Student: How can a binder grip a site that mixes exposed hydrophobic side chains with acidic loops? The target is Multiubiquitin from Nitrosopumilales, or possibly one domain of it: MPDQSIPINILVNNKPFKAPKNPMTGREIKELADAPLNYLLVFVVKDPDPVAGGDDKIINDNDSIELKSGMRFRVVNPATFGW

The starting nanobody, numbered sequentially, is: QVQLVESGGGLVQAGGSLRLSCAASGYTSSINVMGWFRQAPGKEREGVAAMFNNADMTLYADSVKGRFTISRDKGKNTVYLQMDSLKPEDTATYYCAAFRLRRLELVPSQWGQGTQVTVSS

Computed backbone of the complex, before any changes:
């Protein structure tokens, strides 16, 4: 059972934020960080698993994600991706 | 593993239009981005357009902006490339690609077989 007395702190664009609830949607995470809502929210995988790979995860505005302290997110303009 | 199948290529006069299709099948749950590359004889393969499935966001090469439009079917793993105002310089084999997002970079993970587009004067 997760300990609800321990605050959940996440990083969005390298800045810490205290999660007001759990789970949160992608839109709610962008709103928490005062990030542009029309940008892409990415969950950055910290320690890639060789079997599951090391891919980042795109989080949709309406998808709920269960938060854990230390999770890193980026809100980015997709035009800045290299390809 | 994902399979990508392109269709819609052909021969067209300059100024004309073509619509390419790319259907993804197999293990598609890992696809976040689909797009198009092209390769002309004697040239490097270059990116043309990409679409982020979850955010309806798009990227275009500068050489095709305003002329090409990438789109997708809602609820399907099919993307389209509408190519208008075609020029002889657009002649190439067009490949569909699926991308992984790794360290905030798009990495192609699967390629289609290619479809030929030939634009004559």
């Amino acid at each position: 059972m997760p300990d609800q007395s321990i605050p959940i702190n996440i990083l969005v664009n390298n800045k810490p934020f205290k999660a007001p609830k759990n789970p949160m949607t992608g839109r709610e995470i962008k709103e928490l960080a005062d990030a542009p809502l029309n940008y892409l929210l990415v969950f950055v995988v910290k320690d890639p698993d060789p079997v599951a790979g090391g891919d980042d995860k795109i989080i949709n505005d309406n998808d709920s994600i269960e938060l854990k302290s230390g999770m890193r997110f980026r809100v980015v303009n997709p035009a800045t991706f290299g390809w | 593993q994902v399979q990508l199948v392109e269709s819609g290529g052909g021969l067209v006069q300059a100024g004309g239009s073509l619509r390419l299709s790319c259907a993804a099948s197999g293990y598609t749950s890992s696809i976040n981005v689909m797009g198009w590359f092209r390769q002309a004889p004697g040239k490097e393969r270059e990116g043309v357009a990409a679409m982020f499935n979850n955010a309806d966001m798009t990227l275009y090469a500068d050489s095709v902006k305003g002329r090409f439009t990438i789109s997708r079917d809602k609820g399907k793993n099919t993307v389209y490339l509408q190519m208008d105002s075609l020029k002889p310089e657009d002649t190439a084999t067009y490949y569909c690609a699926a991308f992984r997002l790794r360290r905030l970079e798009l990495v192609p993970s699967q390629w289609g077989q290619g479809t030929q587009v030939t634009v004559s004067s």

Tutor: It must cover greasy surfaces while giving polar groups partners. All structures and binding changes here are computed, not observed. Each design modifies the best so far, the parent.

Student: How does binding shift with L101H+R102Y+R103E?

Tutor: It is predicted to shift far downward. The parent's CDR3 rests L101 against target V42, I58 and F81, and hydrogen-bonds through R103 to target D56's backbone. The new pose is uncertain, but trading two positive charges for a negative one beside aspartates plausibly hurts.

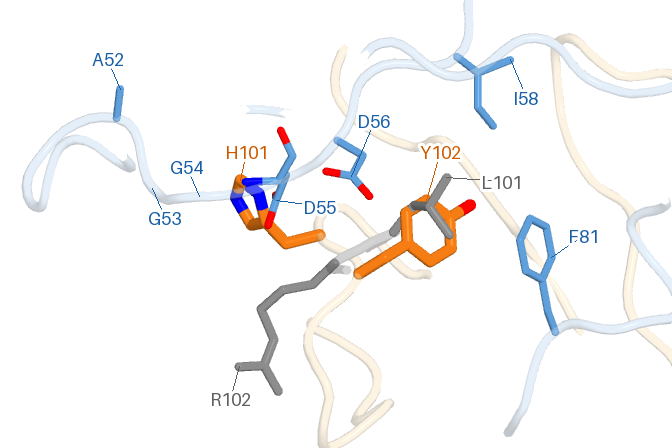
L101H and R102Y overlaid on the parent's pose near target D55, D56 and I58, with old side chains gray, new ones orange and the target blue. In every panel, a dashed line is a polar contact in that particular model; the text follows the consensus of the predictions, so the two can differ.

Student: Is R102K+L106D beneficial, detrimental or neutral?

Tutor: Strongly detrimental in the model, with no reliable pose. Lysine keeps position 102 positive, so I suspect the aspartate, which puts charge where CDR3's L106 covers target F81 and W83.

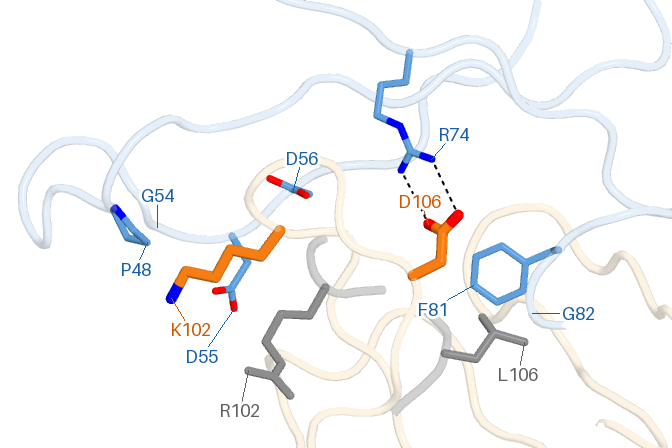
R102K and L106D near target D55 and F81.

Student: How would N54G+L101F change the interaction?

Tutor: It is expected to weaken it, and the pose becomes doubtful. CDR2's N54 only grazes target N60, whereas L101 sits among target V42, I58 and F81, where a ring may be too bulky.

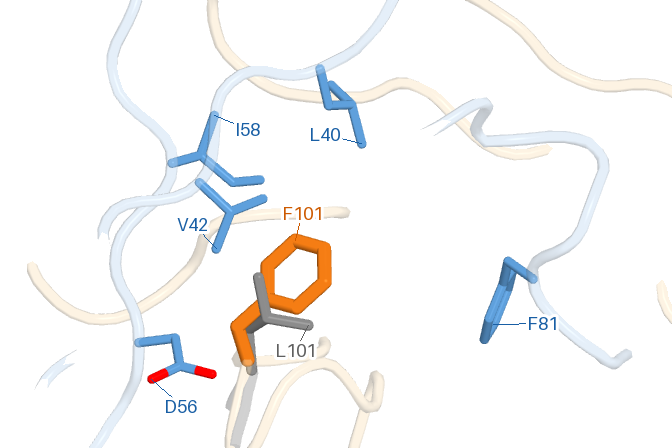
L101F beside target V42, I58 and F81.

Student: Does the nanobody bind better with F99R+L101F+L106G?

Tutor: No, far worse by prediction, without a trustworthy pose. All three original CDR3 residues lie against target F81 or W83, so adding charge and removing a side chain probably disrupts that hydrophobic cover.

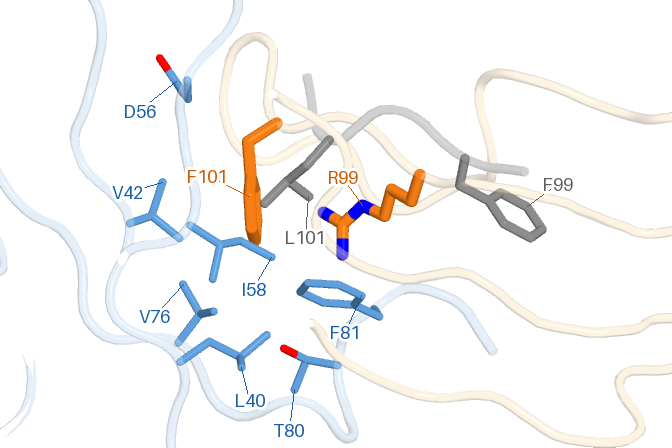
F99R and L101F near target V42, I58 and F81.

Student: Is E105R+P108L favourable?

Tutor: Yes, it is predicted to be, and becomes the parent. In CDR3, position 105 goes from brushing target G82 to brushing F81, while 108 makes no lasting contact. Elsewhere, binder A49 and N54 gain hydrogen bonds to target W83 and I58. Reversing the charge may suit the acidic site, but the changes aren't separated.

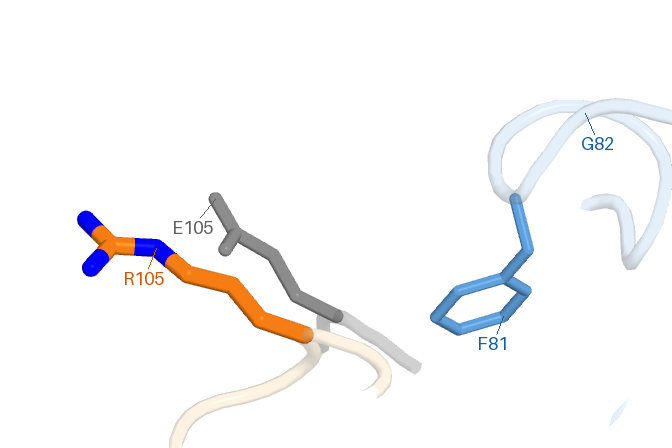
E105R beside target F81 and G82.

Student: True or false: S30G+L59N+R102K boosts affinity.

Tutor: False; predicted affinity stays about level, so the parent stands. Lysine keeps the salt bridge R102 now makes with target D55. In CDR2, N59 gives up packing on target A79 but hydrogen-bonds to the backbone of P78 and G82, perhaps an even trade. CDR1's position 30 remains peripheral.

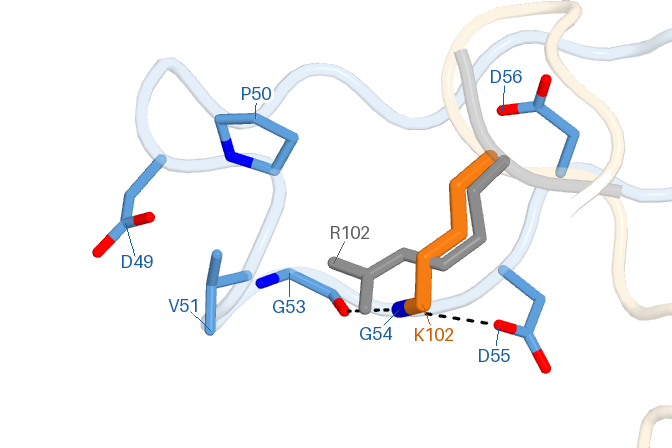
R102K near target G53 and D55.

Student: Which way does R100H+R102P+L104V shift binding?

Tutor: Far downward, the model predicts, with no dependable pose. Both arginines that pair with target D55 disappear. Proline may also distort CDR3, and valine may not reach target V42, V44 and R74 as L104 does.

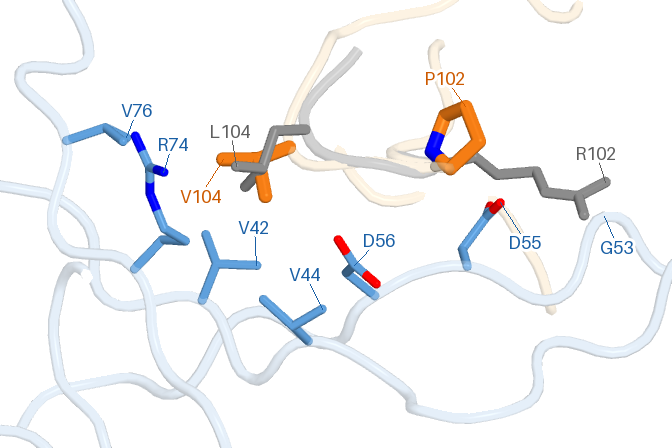
R102P and L104V near target V42, D55 and R74.

Student: Which label fits N32D+N54A?

Tutor: Detrimental, as computed. CDR1's N32 packs on target I58, whereas D32 lies near the like-charged target D55. A54 keeps its backbone hydrogen bond to target N60 but loses asparagine's bonds to I58 and D63. Either could contribute in this combination.

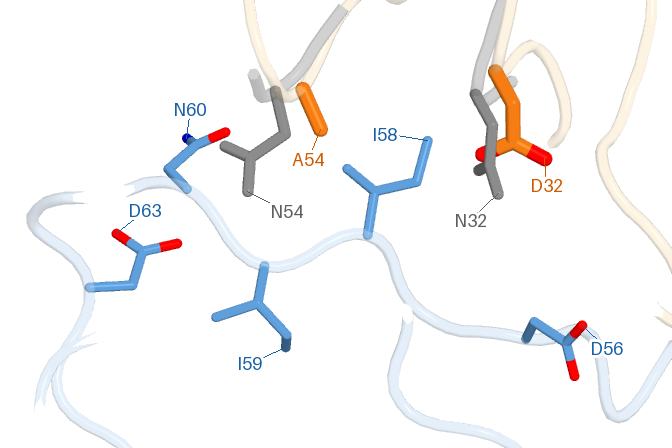
N32D and N54A near target I58, N60 and D63.

Student: What would L59P+R100K do to the interaction?

Tutor: It is predicted to weaken it greatly. Proline retains contact with target W83 but loses P78 and A79, and binder A49's bond to W83 goes too. K100 touches target D55 without arginine's salt bridge, so both the hydrophobic and acidic regions lose contacts.

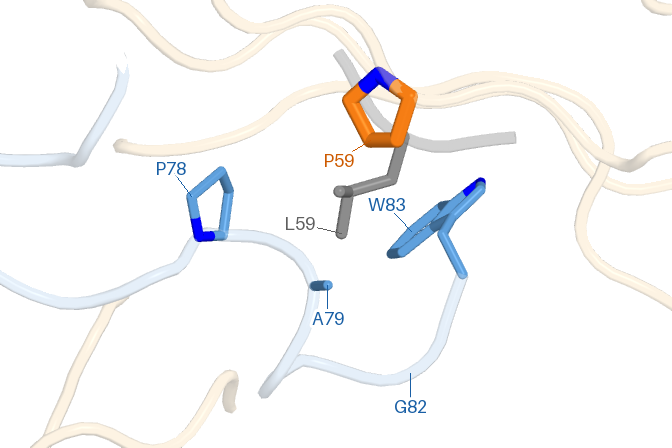
L59P beside target P78, A79 and W83.

Student: Is binding better with F52Y+L104I+R105K?

Tutor: No, it is modelled as worse. In CDR2, Y52 adds hydrogen bonds to target P78, F81 and W83 but loses phenylalanine's packing on I58 and F81. I104 exchanges target V42 for F81, K105 stays marginal, and binder L106 leaves F81. The new bonds apparently don't repay the disturbed packing.

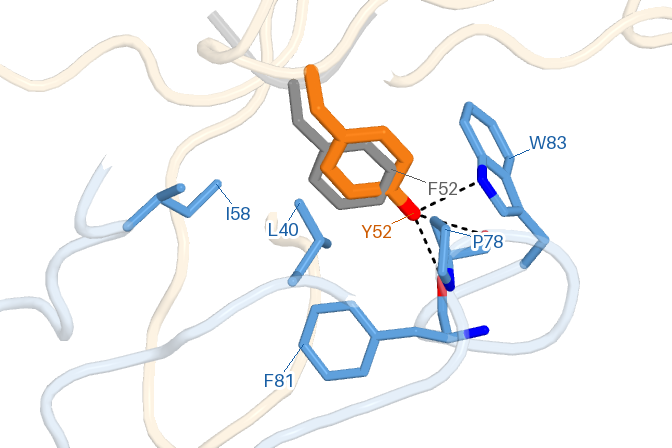
F52Y among target L40, P78, F81 and W83.

Student: Would R102M+R105L be favourable?

Tutor: No, the prediction is unfavourable. M102 touches target G54 instead of forming a salt bridge with D55, and L105 loses even arginine's glancing contact with F81. Shedding two positive charges probably reduces attraction to this site.

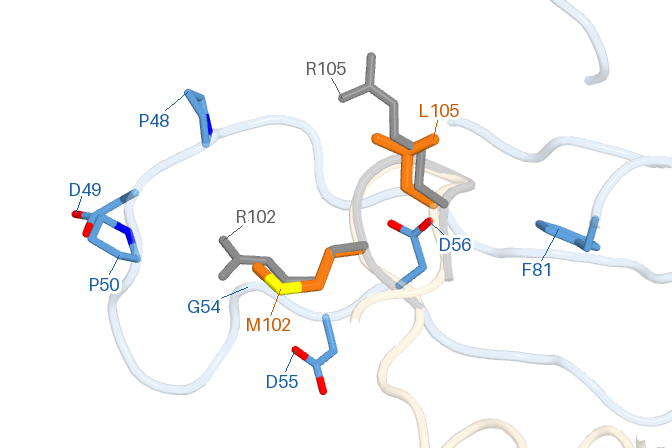
R102M and R105L near target G54, D55 and F81.

Student: True or false: N32D+N53L raises affinity.

Tutor: True, predicted affinity rises, and this becomes the parent. D32 packs on target I58 as asparagine does, while CDR2's position 53 makes no persistent contact either way. The contacts don't explain the gain, but D32 is evidently tolerable here.

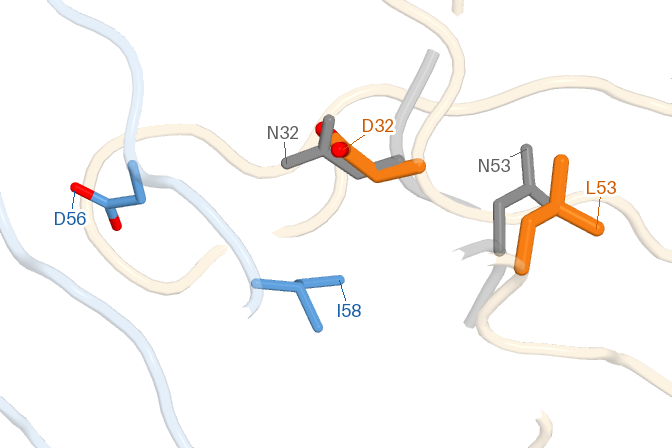
N32D and N53L near target D56 and I58.

Student: Does A55G+L104W shift binding?

Tutor: Yes, far downward by prediction, leaving the pose unresolved. CDR2's A55 scarcely meets the target. L104 fits against target V42 and R74 and hydrogen-bonds to D56, an arrangement that tryptophan could crowd.

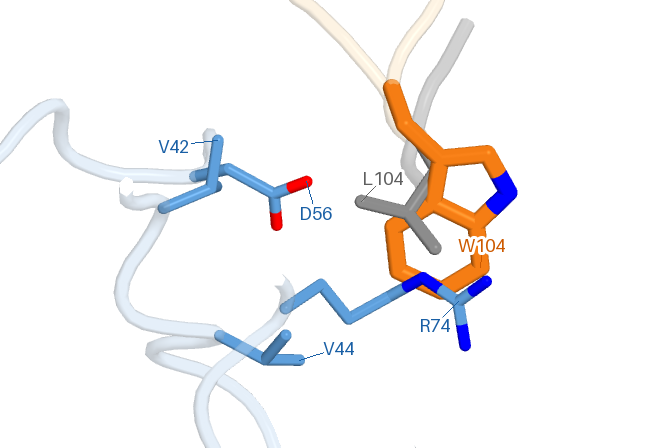
L104W beside target V42, D56 and R74.

Student: How would you label N54A+T58P+S109L?

Tutor: Beneficial in the model, making it the parent. A54 again loses the bonds to target I58 and D63, while keeping its I58 packing and backbone bond to N60. Neither CDR2's P58 nor CDR3's L109 holds a target contact, so the gain is unexplained. Both halves of the losing N32D+N54A now sit in an improved design, so context matters.

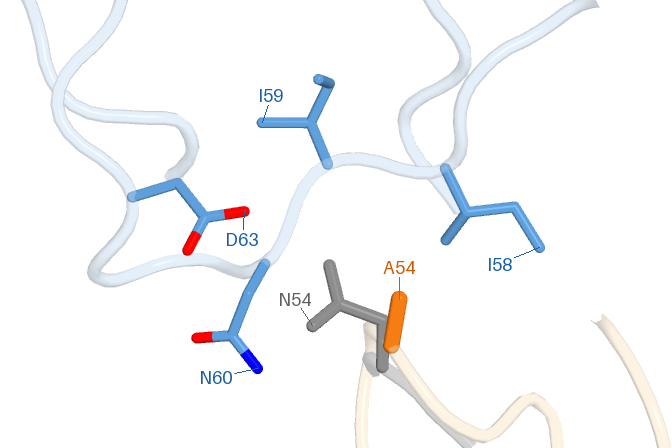
N54A beside target I58, N60 and D63.

Student: How would F52W+L59G affect the interaction?

Tutor: It is expected to weaken it sharply. W52 adds packing on target I58 and a hydrogen bond to P78, but glycine largely gives up leucine's hold on P78, A79 and W83. Binder F37, A49 and F99 also lose W83, suggesting that its enclosure opens.

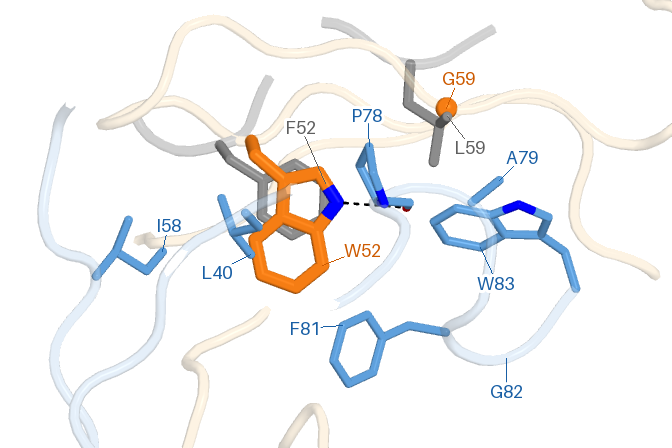
F52W and L59G near target P78, A79 and W83.

Student: Does A50L+L101K bind better?

Tutor: No, it is predicted to bind worse. CDR2's L50 still touches target W83, but binder A49 and F99 no longer do, possibly through crowding. K101 loses leucine's packing on target V42 and D56, and binder R102's salt bridge breaks. Positive charge seems misplaced in this hydrophobic spot.

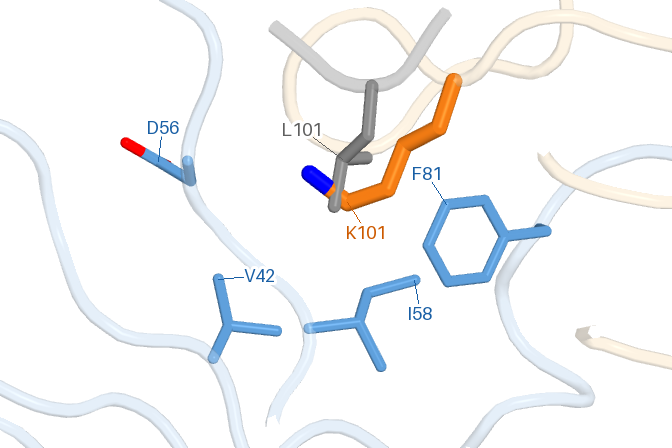
L101K among target V42, D56, I58 and F81.

Student: Which design is best overall?

Tutor: The one carrying N32D+N53L+N54A+T58P+E105R+P108L+S109L, predicted to bind far better than the start, with a confidently modelled interface: QVQLVESGGGLVQAGGSLRLSCAASGYTSSIDVMGWFRQAPGKEREGVAAMFLAADMPLYADSVKGRFTISRDKGKNTVYLQMDSLKPEDTATYYCAAFRLRRLRLVLLQWGQGTQVTVSS

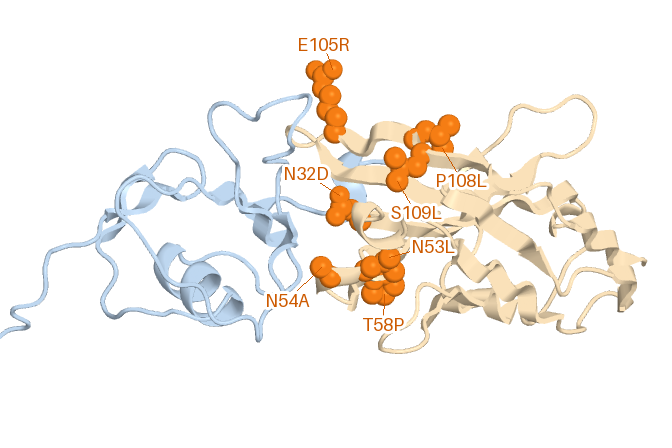
The final complex, target pale blue and binder pale orange, with changed side chains as orange spheres.

Student: So what does this target want?

Tutor: The predictions favor hydrophobic cover for target W83, supplied by binder F37, A50, L59, F99 and L106, with a backbone hydrogen bond from A49. Binder F52 and M57 cover target L40 and P78, while leucines at 101 and 104 suit the surface around target V42. Target D55 pairs with arginine at binder 100 and arginine or lysine at 102, and binder R103 and L104 hydrogen-bond to target D56.

The predicted gains leave these residues intact and alter the periphery. Since changes always come in groups, the cautions are inferences: avoid charge or extra bulk in the hydrophobic core, glycine in place of its leucines, and loss of positive charge facing target D55.